# Reshaping a minibinder against 3-oxoacyl-[acyl-carrier protein] reductase

How can a small protein satisfy a β-strand's backbone hydrogen bonds while also covering a greasy helical surface bordered by charges? That is the problem posed by this site on 3-oxoacyl-[acyl-carrier protein] reductase from Bacteroidota.

Target sequence: MLTQKLLKNKKITTGGSIVFTCSISGTHIGVYGNVLYSTSKGAINAFVKNAALDLSQKRIRVNEVCPGMIDTRILDGSSITPDFLTAEMARYPFKRFGKPEEVAYGIIYLLSDASSFVTGTGIVIDGGFTLQ

Starting 90-residue minibinder: GKKKRVLTMSSEDIDELIEELDEEYEEAEEELEEDGLDEEDAEEFREFAEEIKEILKEAAGIEFSSEEALEDFKEFVKKLFKNYLEEIKQ

A model of the two together, with the target as the first chain:
Amino acid sequence: MLTQKLLKNKKITTGGSIVFTCSISGTHIGVYGNVLYSTSKGAINAFVKNAALDLSQKRIRVNEVCPGMIDTRILDGSSITPDFLTAEMARYPFKRFGKPEEVAYGIIYLLSDASSFVTGTGIVIDGGFTLQ
Amino acid sequence: GKKKRVLTMSSEDIDELIEELDEEYEEAEEELEEDGLDEEDAEEFREFAEEIKEILKEAAGIEFSSEEALEDFKEFVKKLFKNYLEEIKQ
């Protein structure tokens, strides 16, 4: 059983990937290139790097995605008004929130062999919001 | 597993993962008591374990490429607990 499984997947089973999604509720301003770190964001980032180093011995990669605001179809249970959404979208360089699939594509990239030399890092998917 | 290539965990699923790891935490704590370490060492270990759990809770989601990656991640967390316990003991 195990021997047959290893023979069937010997190139694939030695490569694994883990992707953390950072919290979307807080802005990640100051996480990259800034002395101000939120304990939650900085702690996840540090944990990802440590896990990536340790799990590299098993050829498992560990990375993160850090999305900005995501435009979800489910806003029916909230008190968010169209004017509020318009004002928040206007703060983004592209004048919109991200789509769920735009975050998912980043996760899929990091889970796939297309990113086989990428570990211990993160992809900011915020339409440039944190560059301002 | 169900999606043999990808496992997706939400924050609630992360809470369940933490509960699964509590058994490993209890085993490490039991080892500490058997070795007769004092209350200060026990408190230090407890604080370490809580810090790891807090990190996992703050993720909005964790994705695994396979059940094997998930199991190896659990072993990594167990190893963090065991290694820290050994450092407390010298």

The binder's second strand pairs with the target strand spanning Ser17 to Thr21, while its second and third helices gather around target Phe47. All structures and outcomes here are computed, so they are plausible forecasts that no measurement has confirmed.

## p.Lys79Arg

What does p.Lys79Arg do in the binder's third helix?

Predicted affinity increases, and the mutation joins the parent sequence. Both residues form a salt bridge with target Asp54, but arginine's broad guanidinium group may engage the carboxylate more favorably.

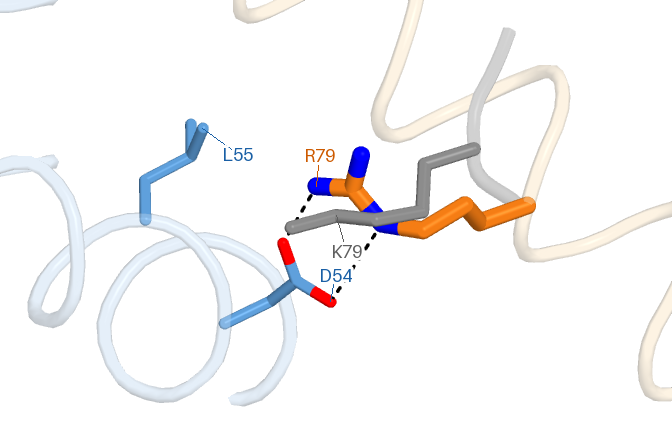
Binder p.Lys79Arg, with the old side chain gray, the new one orange, and target Asp54 and Leu55 blue. Dashes in these pictures mark polar contacts in a single prediction; the text follows the consensus of the predictions, so the two can differ.

## p.Leu56Lys

How does p.Leu56Lys fare in the second helix?

This variant is far inferior by the score, so leucine stays. Leu56 rests against target Phe47, whereas lysine leaves the binder without a reliable placement, probably because burying a charge there is costly.

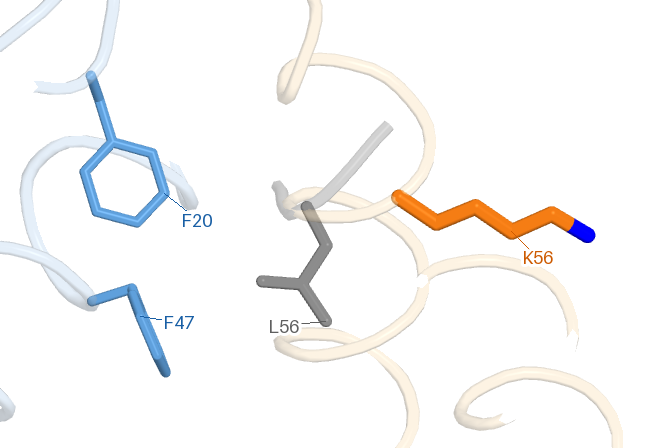
Binder p.Leu56Lys beside target Phe20 and Phe47.

## p.Glu63Thr

What follows from p.Glu63Thr in the second strand?

Predicted affinity increases, and Thr63 is carried forward. Both residues make a backbone hydrogen bond with target Val19 and touch target Ile107 and Leu111. A small, polar but uncharged side chain may suit this nonpolar neighborhood better than a carboxylate.

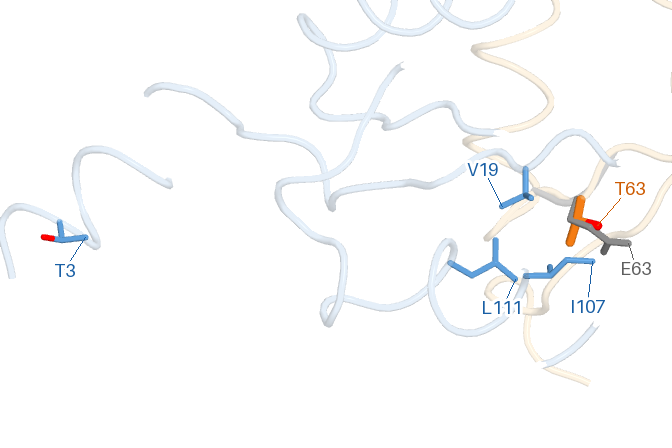
Binder p.Glu63Thr with target Val19, Ile107 and Leu111.

## p.Ala60Pro and p.Thr63Tyr

What if that strand takes p.Ala60Pro and p.Thr63Tyr together?

Predicted affinity decreases sharply, and neither is kept. Proline, which has no amide hydrogen, loses alanine's backbone bond to target Thr21, although binder Gly61 gains one. Tyr63 touches target Thr21 instead of Leu111, and binder Leu56 leaves target Phe47. Either mutation could be responsible.

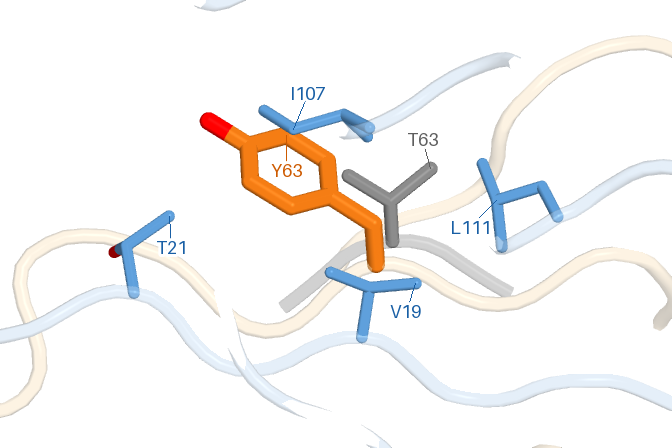
Binder p.Thr63Tyr among target Val19, Thr21, Ile107 and Leu111.

## p.Asp72Ala

How does the third helix respond to p.Asp72Ala?

Predicted affinity is essentially unchanged, and the parent sequence stands. Aspartate's salt bridge to target Lys58 disappears, and alanine only grazes target Leu55, Lys58 and Ile60, suggesting that this charge pair contributes little.

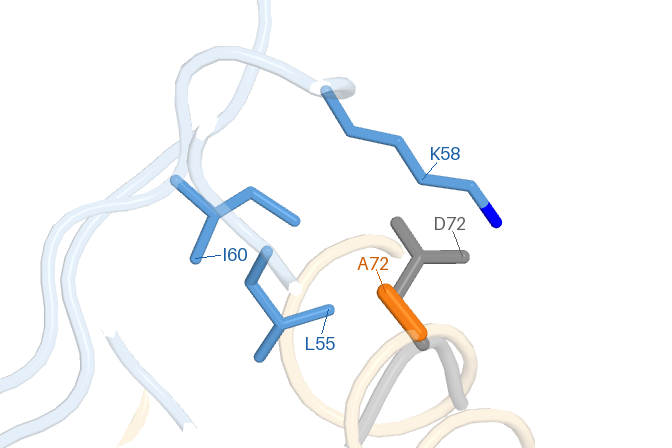
Binder p.Asp72Ala near target Leu55, Lys58 and Ile60.

## p.Arg79Tyr

What comes of p.Arg79Tyr, farther along that helix?

The variant is inferior by the score, so Arg79 remains. Tyrosine removes a possible repulsion from target Lys58, but gives up the Asp54 salt bridge and finds no lasting partner. Binder Phe76 also loses target Asn50. A positive charge seems useful here.

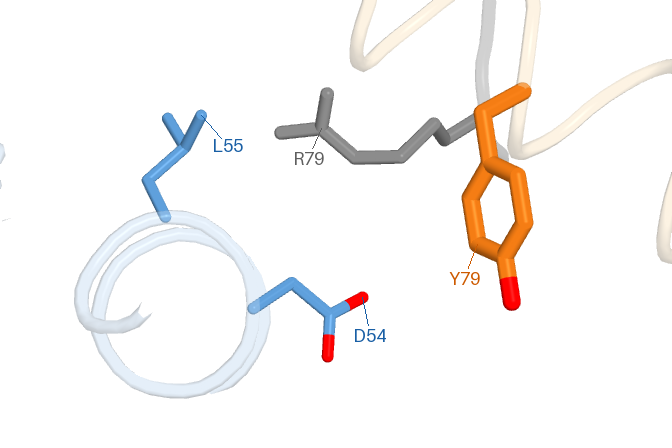
Binder p.Arg79Tyr beside target Asp54 and Leu55.

## p.Asp38Ser and p.Thr63Asn

What happens when the loop mutation p.Asp38Ser accompanies p.Thr63Asn?

Predicted affinity decreases, and both are dropped. Neither residue at binder position 38 steadily touches the target, while Asn63 retains threonine's contacts with target Val19, Ile107 and Leu111. The contacts do not explain the decline.

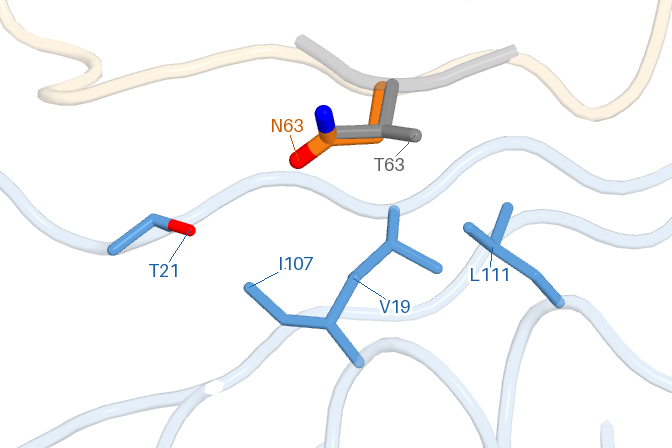
Binder p.Thr63Asn with target Val19, Thr21, Ile107 and Leu111.

## p.Glu58Tyr and p.Ile62Phe

How do p.Glu58Tyr in the second helix and p.Ile62Phe in the second strand fare together?

By the score, the pair is far inferior and is discarded. Position 58 trades a backbone bond with target Ser23 for contact with target Leu36, while position 62 still meets target Phe20. Binder Leu56 and Ala60 lose their packing against target Phe47 and Thr21, respectively. One or both rings may be displacing their neighbors.

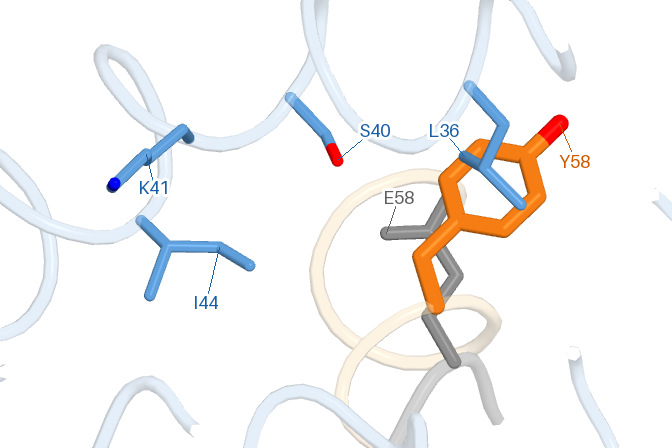
Binder p.Glu58Tyr near target Leu36, Ser40, Lys41 and Ile44.

## p.Ile62Leu and p.Thr63Val

What about the adjacent strand mutations p.Ile62Leu and p.Thr63Val?

Predicted affinity decreases, leaving the parent sequence in place. Leu62 still meets target Phe20, Val63 keeps threonine's partners, and binder Val6 gains contact with target Ile12. These contacts reveal neither the cause nor which mutation matters.

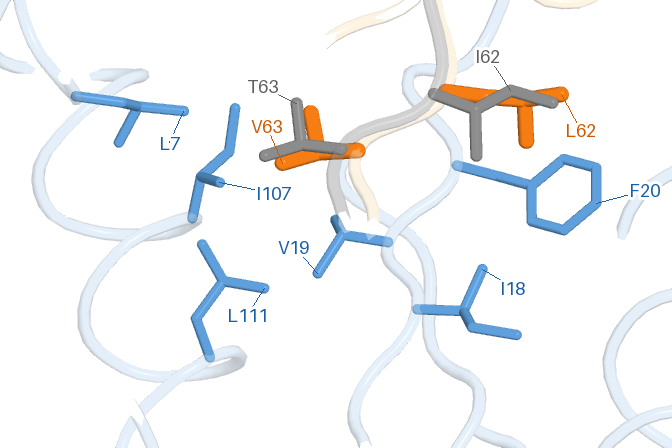
Binder p.Ile62Leu and p.Thr63Val with target Ile18, Val19, Phe20, Ile107 and Leu111.

## p.Leu56Val

What is the effect of p.Leu56Val in the second helix?

The variant is about level by the score and is not adopted. Valine reaches target Phe47 as leucine does, suggesting that nonpolar character matters more here than exact length.

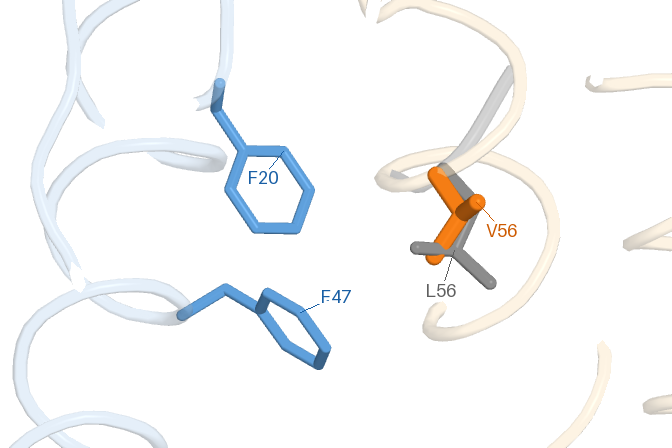
Binder p.Leu56Val beside target Phe20 and Phe47.

## p.Gly61Asp and p.Ser65Tyr

What results from p.Gly61Asp in the strand and p.Ser65Tyr in the following loop?

Predicted affinity decreases, so neither is retained. Asp61 adds hydrogen bonding and packing with target Thr21. Tyr65 keeps the backbone pairing with target Ser17, but exchanges serine's additional bond there for bonds to the target backbone at Ile12 and Thr13. The new contacts may not repay the cost of stripping water from polar groups.

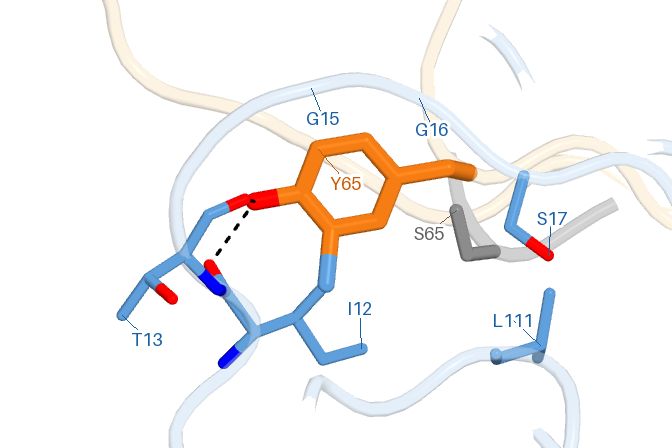
Binder p.Ser65Tyr near target Ile12, Thr13, Gly16 and Ser17.

## p.Glu58Ser and p.Ala59Phe

What do p.Glu58Ser and p.Ala59Phe do where the second helix becomes a loop?

This variant is superior by the score and becomes the parent sequence. Ser58 preserves the backbone bond with target Ser23. Where alanine only brushes the surface, Phe59 settles against target Phe20 and Ile44, although binder Ala60 loses its packing against target Thr21. Filling this hydrophobic space plausibly helps, but neither mutation is tested alone.

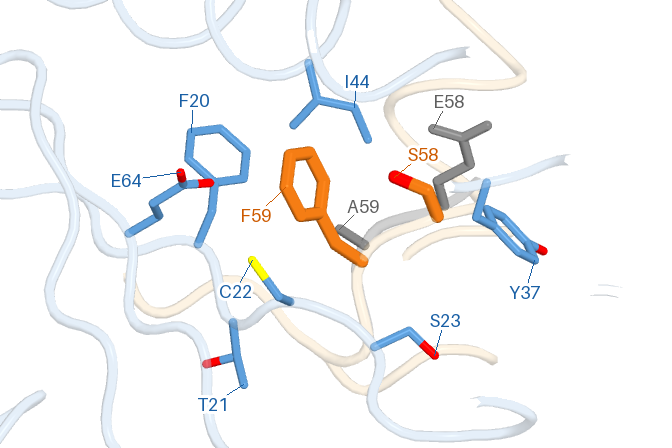
Binder p.Glu58Ser and p.Ala59Phe with target Phe20, Thr21, Ser23 and Ile44.

## p.Gly61Gln

How does the strand respond to p.Gly61Gln?

Predicted affinity holds roughly steady, and Gly61 stays. Glutamine keeps the backbone bond to target Thr21 and adds hydrogen bonding and packing there, apparently for little net benefit.

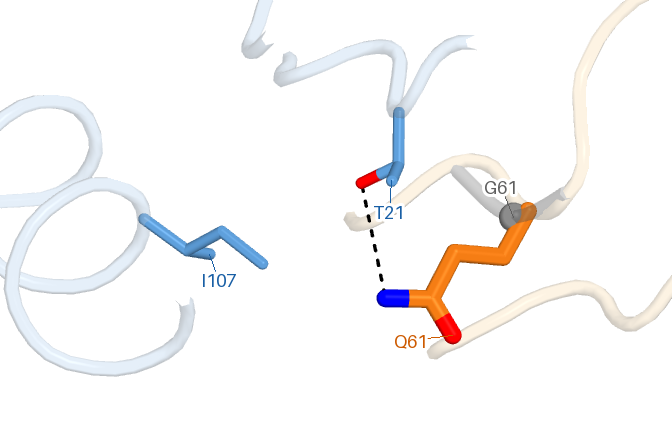
Binder p.Gly61Gln beside target Thr21 and Ile107.

## p.Thr63Val

What does p.Thr63Val do on its own?

Predicted affinity decreases greatly, so threonine remains. Contacts with target Val19, Ile107 and Leu111 persist, and binder Val6 gains target Leu7. Valine replaces threonine's hydroxyl with a methyl group, so the hydroxyl seems important, though the contacts do not show why.

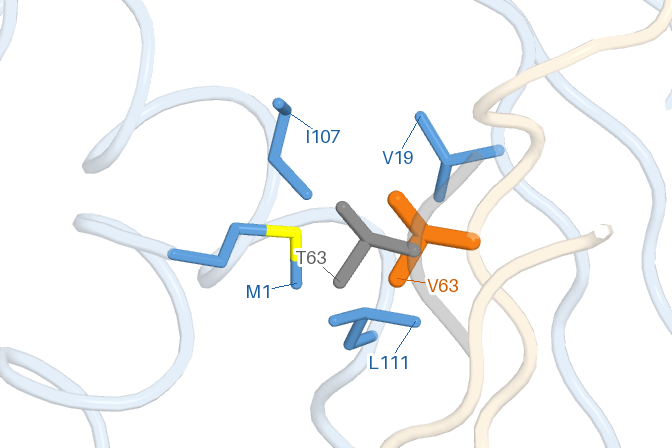
Binder p.Thr63Val with target Val19, Ile107 and Leu111.

## p.Ala60Met

Where does p.Ala60Met, in the same strand, leave the design?

It is far inferior by the score, and alanine is retained. Ala60 pairs with the backbone of target Thr21, whereas the variant has no dependable binding geometry. The longer side chain may crowd the paired strands.

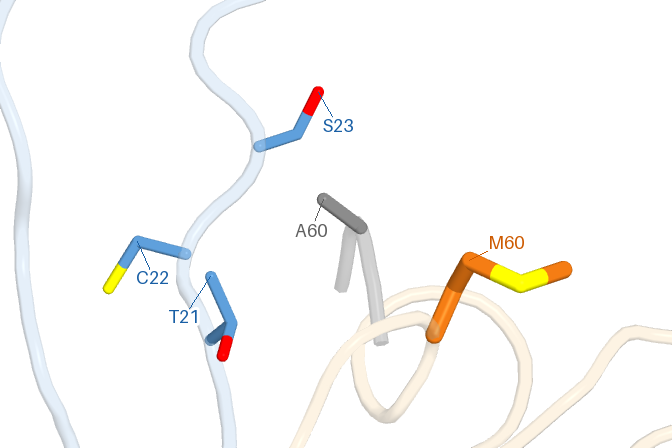
Binder p.Ala60Met, laid onto the parent sequence's pose, near target Thr21, Cys22 and Ser23.

## p.Ile52Trp and p.Phe76Ile

What happens with p.Ile52Trp in the second helix and p.Phe76Ile in the third?

Predicted affinity decreases steeply, and both are rejected. In the parent sequence, both positions touch target Phe47, and Phe76 also covers target Asn50, Ala51, Asp54 and Leu55. The variant cannot be placed with confidence, perhaps because tryptophan overfills its space, isoleucine leaves a gap, or both.

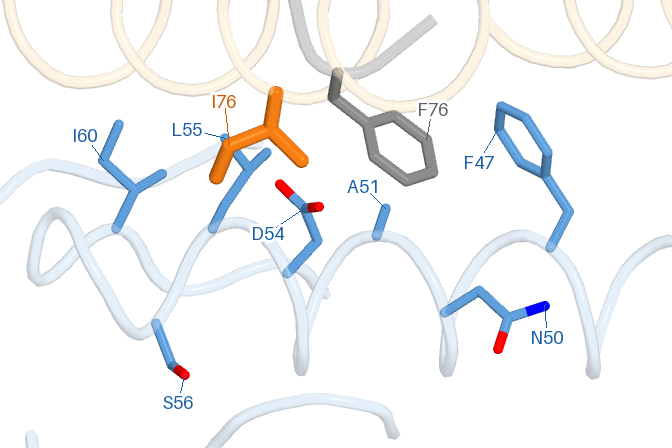
Binder p.Phe76Ile, laid onto the parent sequence's pose, with target Phe47, Asn50, Ala51, Asp54 and Leu55.

## What does this target want from a binder?

The best design carries p.Glu58Ser, p.Ala59Phe, p.Glu63Thr and p.Lys79Arg. It is far superior to the start by the score, and its interface is confidently predicted.

Its sequence: GKKKRVLTMSSEDIDELIEELDEEYEEAEEELEEDGLDEEDAEEFREFAEEIKEILKSFAGITFSSEEALEDFKEFVKRLFKNYLEEIKQ

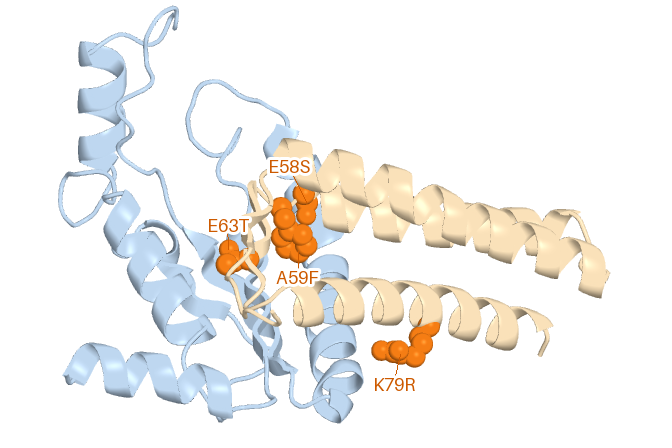
The final complex, with the target pale blue, the binder pale orange, and side chains that differ from the start as orange spheres.

The predictions favor backbone pairing from binder positions 58 to 65 along target Ser23 to Ser17, supported by hydrophobic side chains. Binder Ile52, Ile55, Leu56, Phe73, Phe76 and Leu80 surround target Phe47, while binder Ile62 and Phe64 cover target Phe20 and Ile18. Binder Phe59, favored together with Ser58, adds packing against target Phe20 and Ile44.

They also favor a small alanine at binder position 60, hydroxyl-bearing threonine at 63, leucine or valine at 56, and arginine at 79 facing target Asp54. They disfavor lysine at 56, methionine at 60, valine at 63 and tyrosine at 79, and offer little reward for extra polar contacts at 61.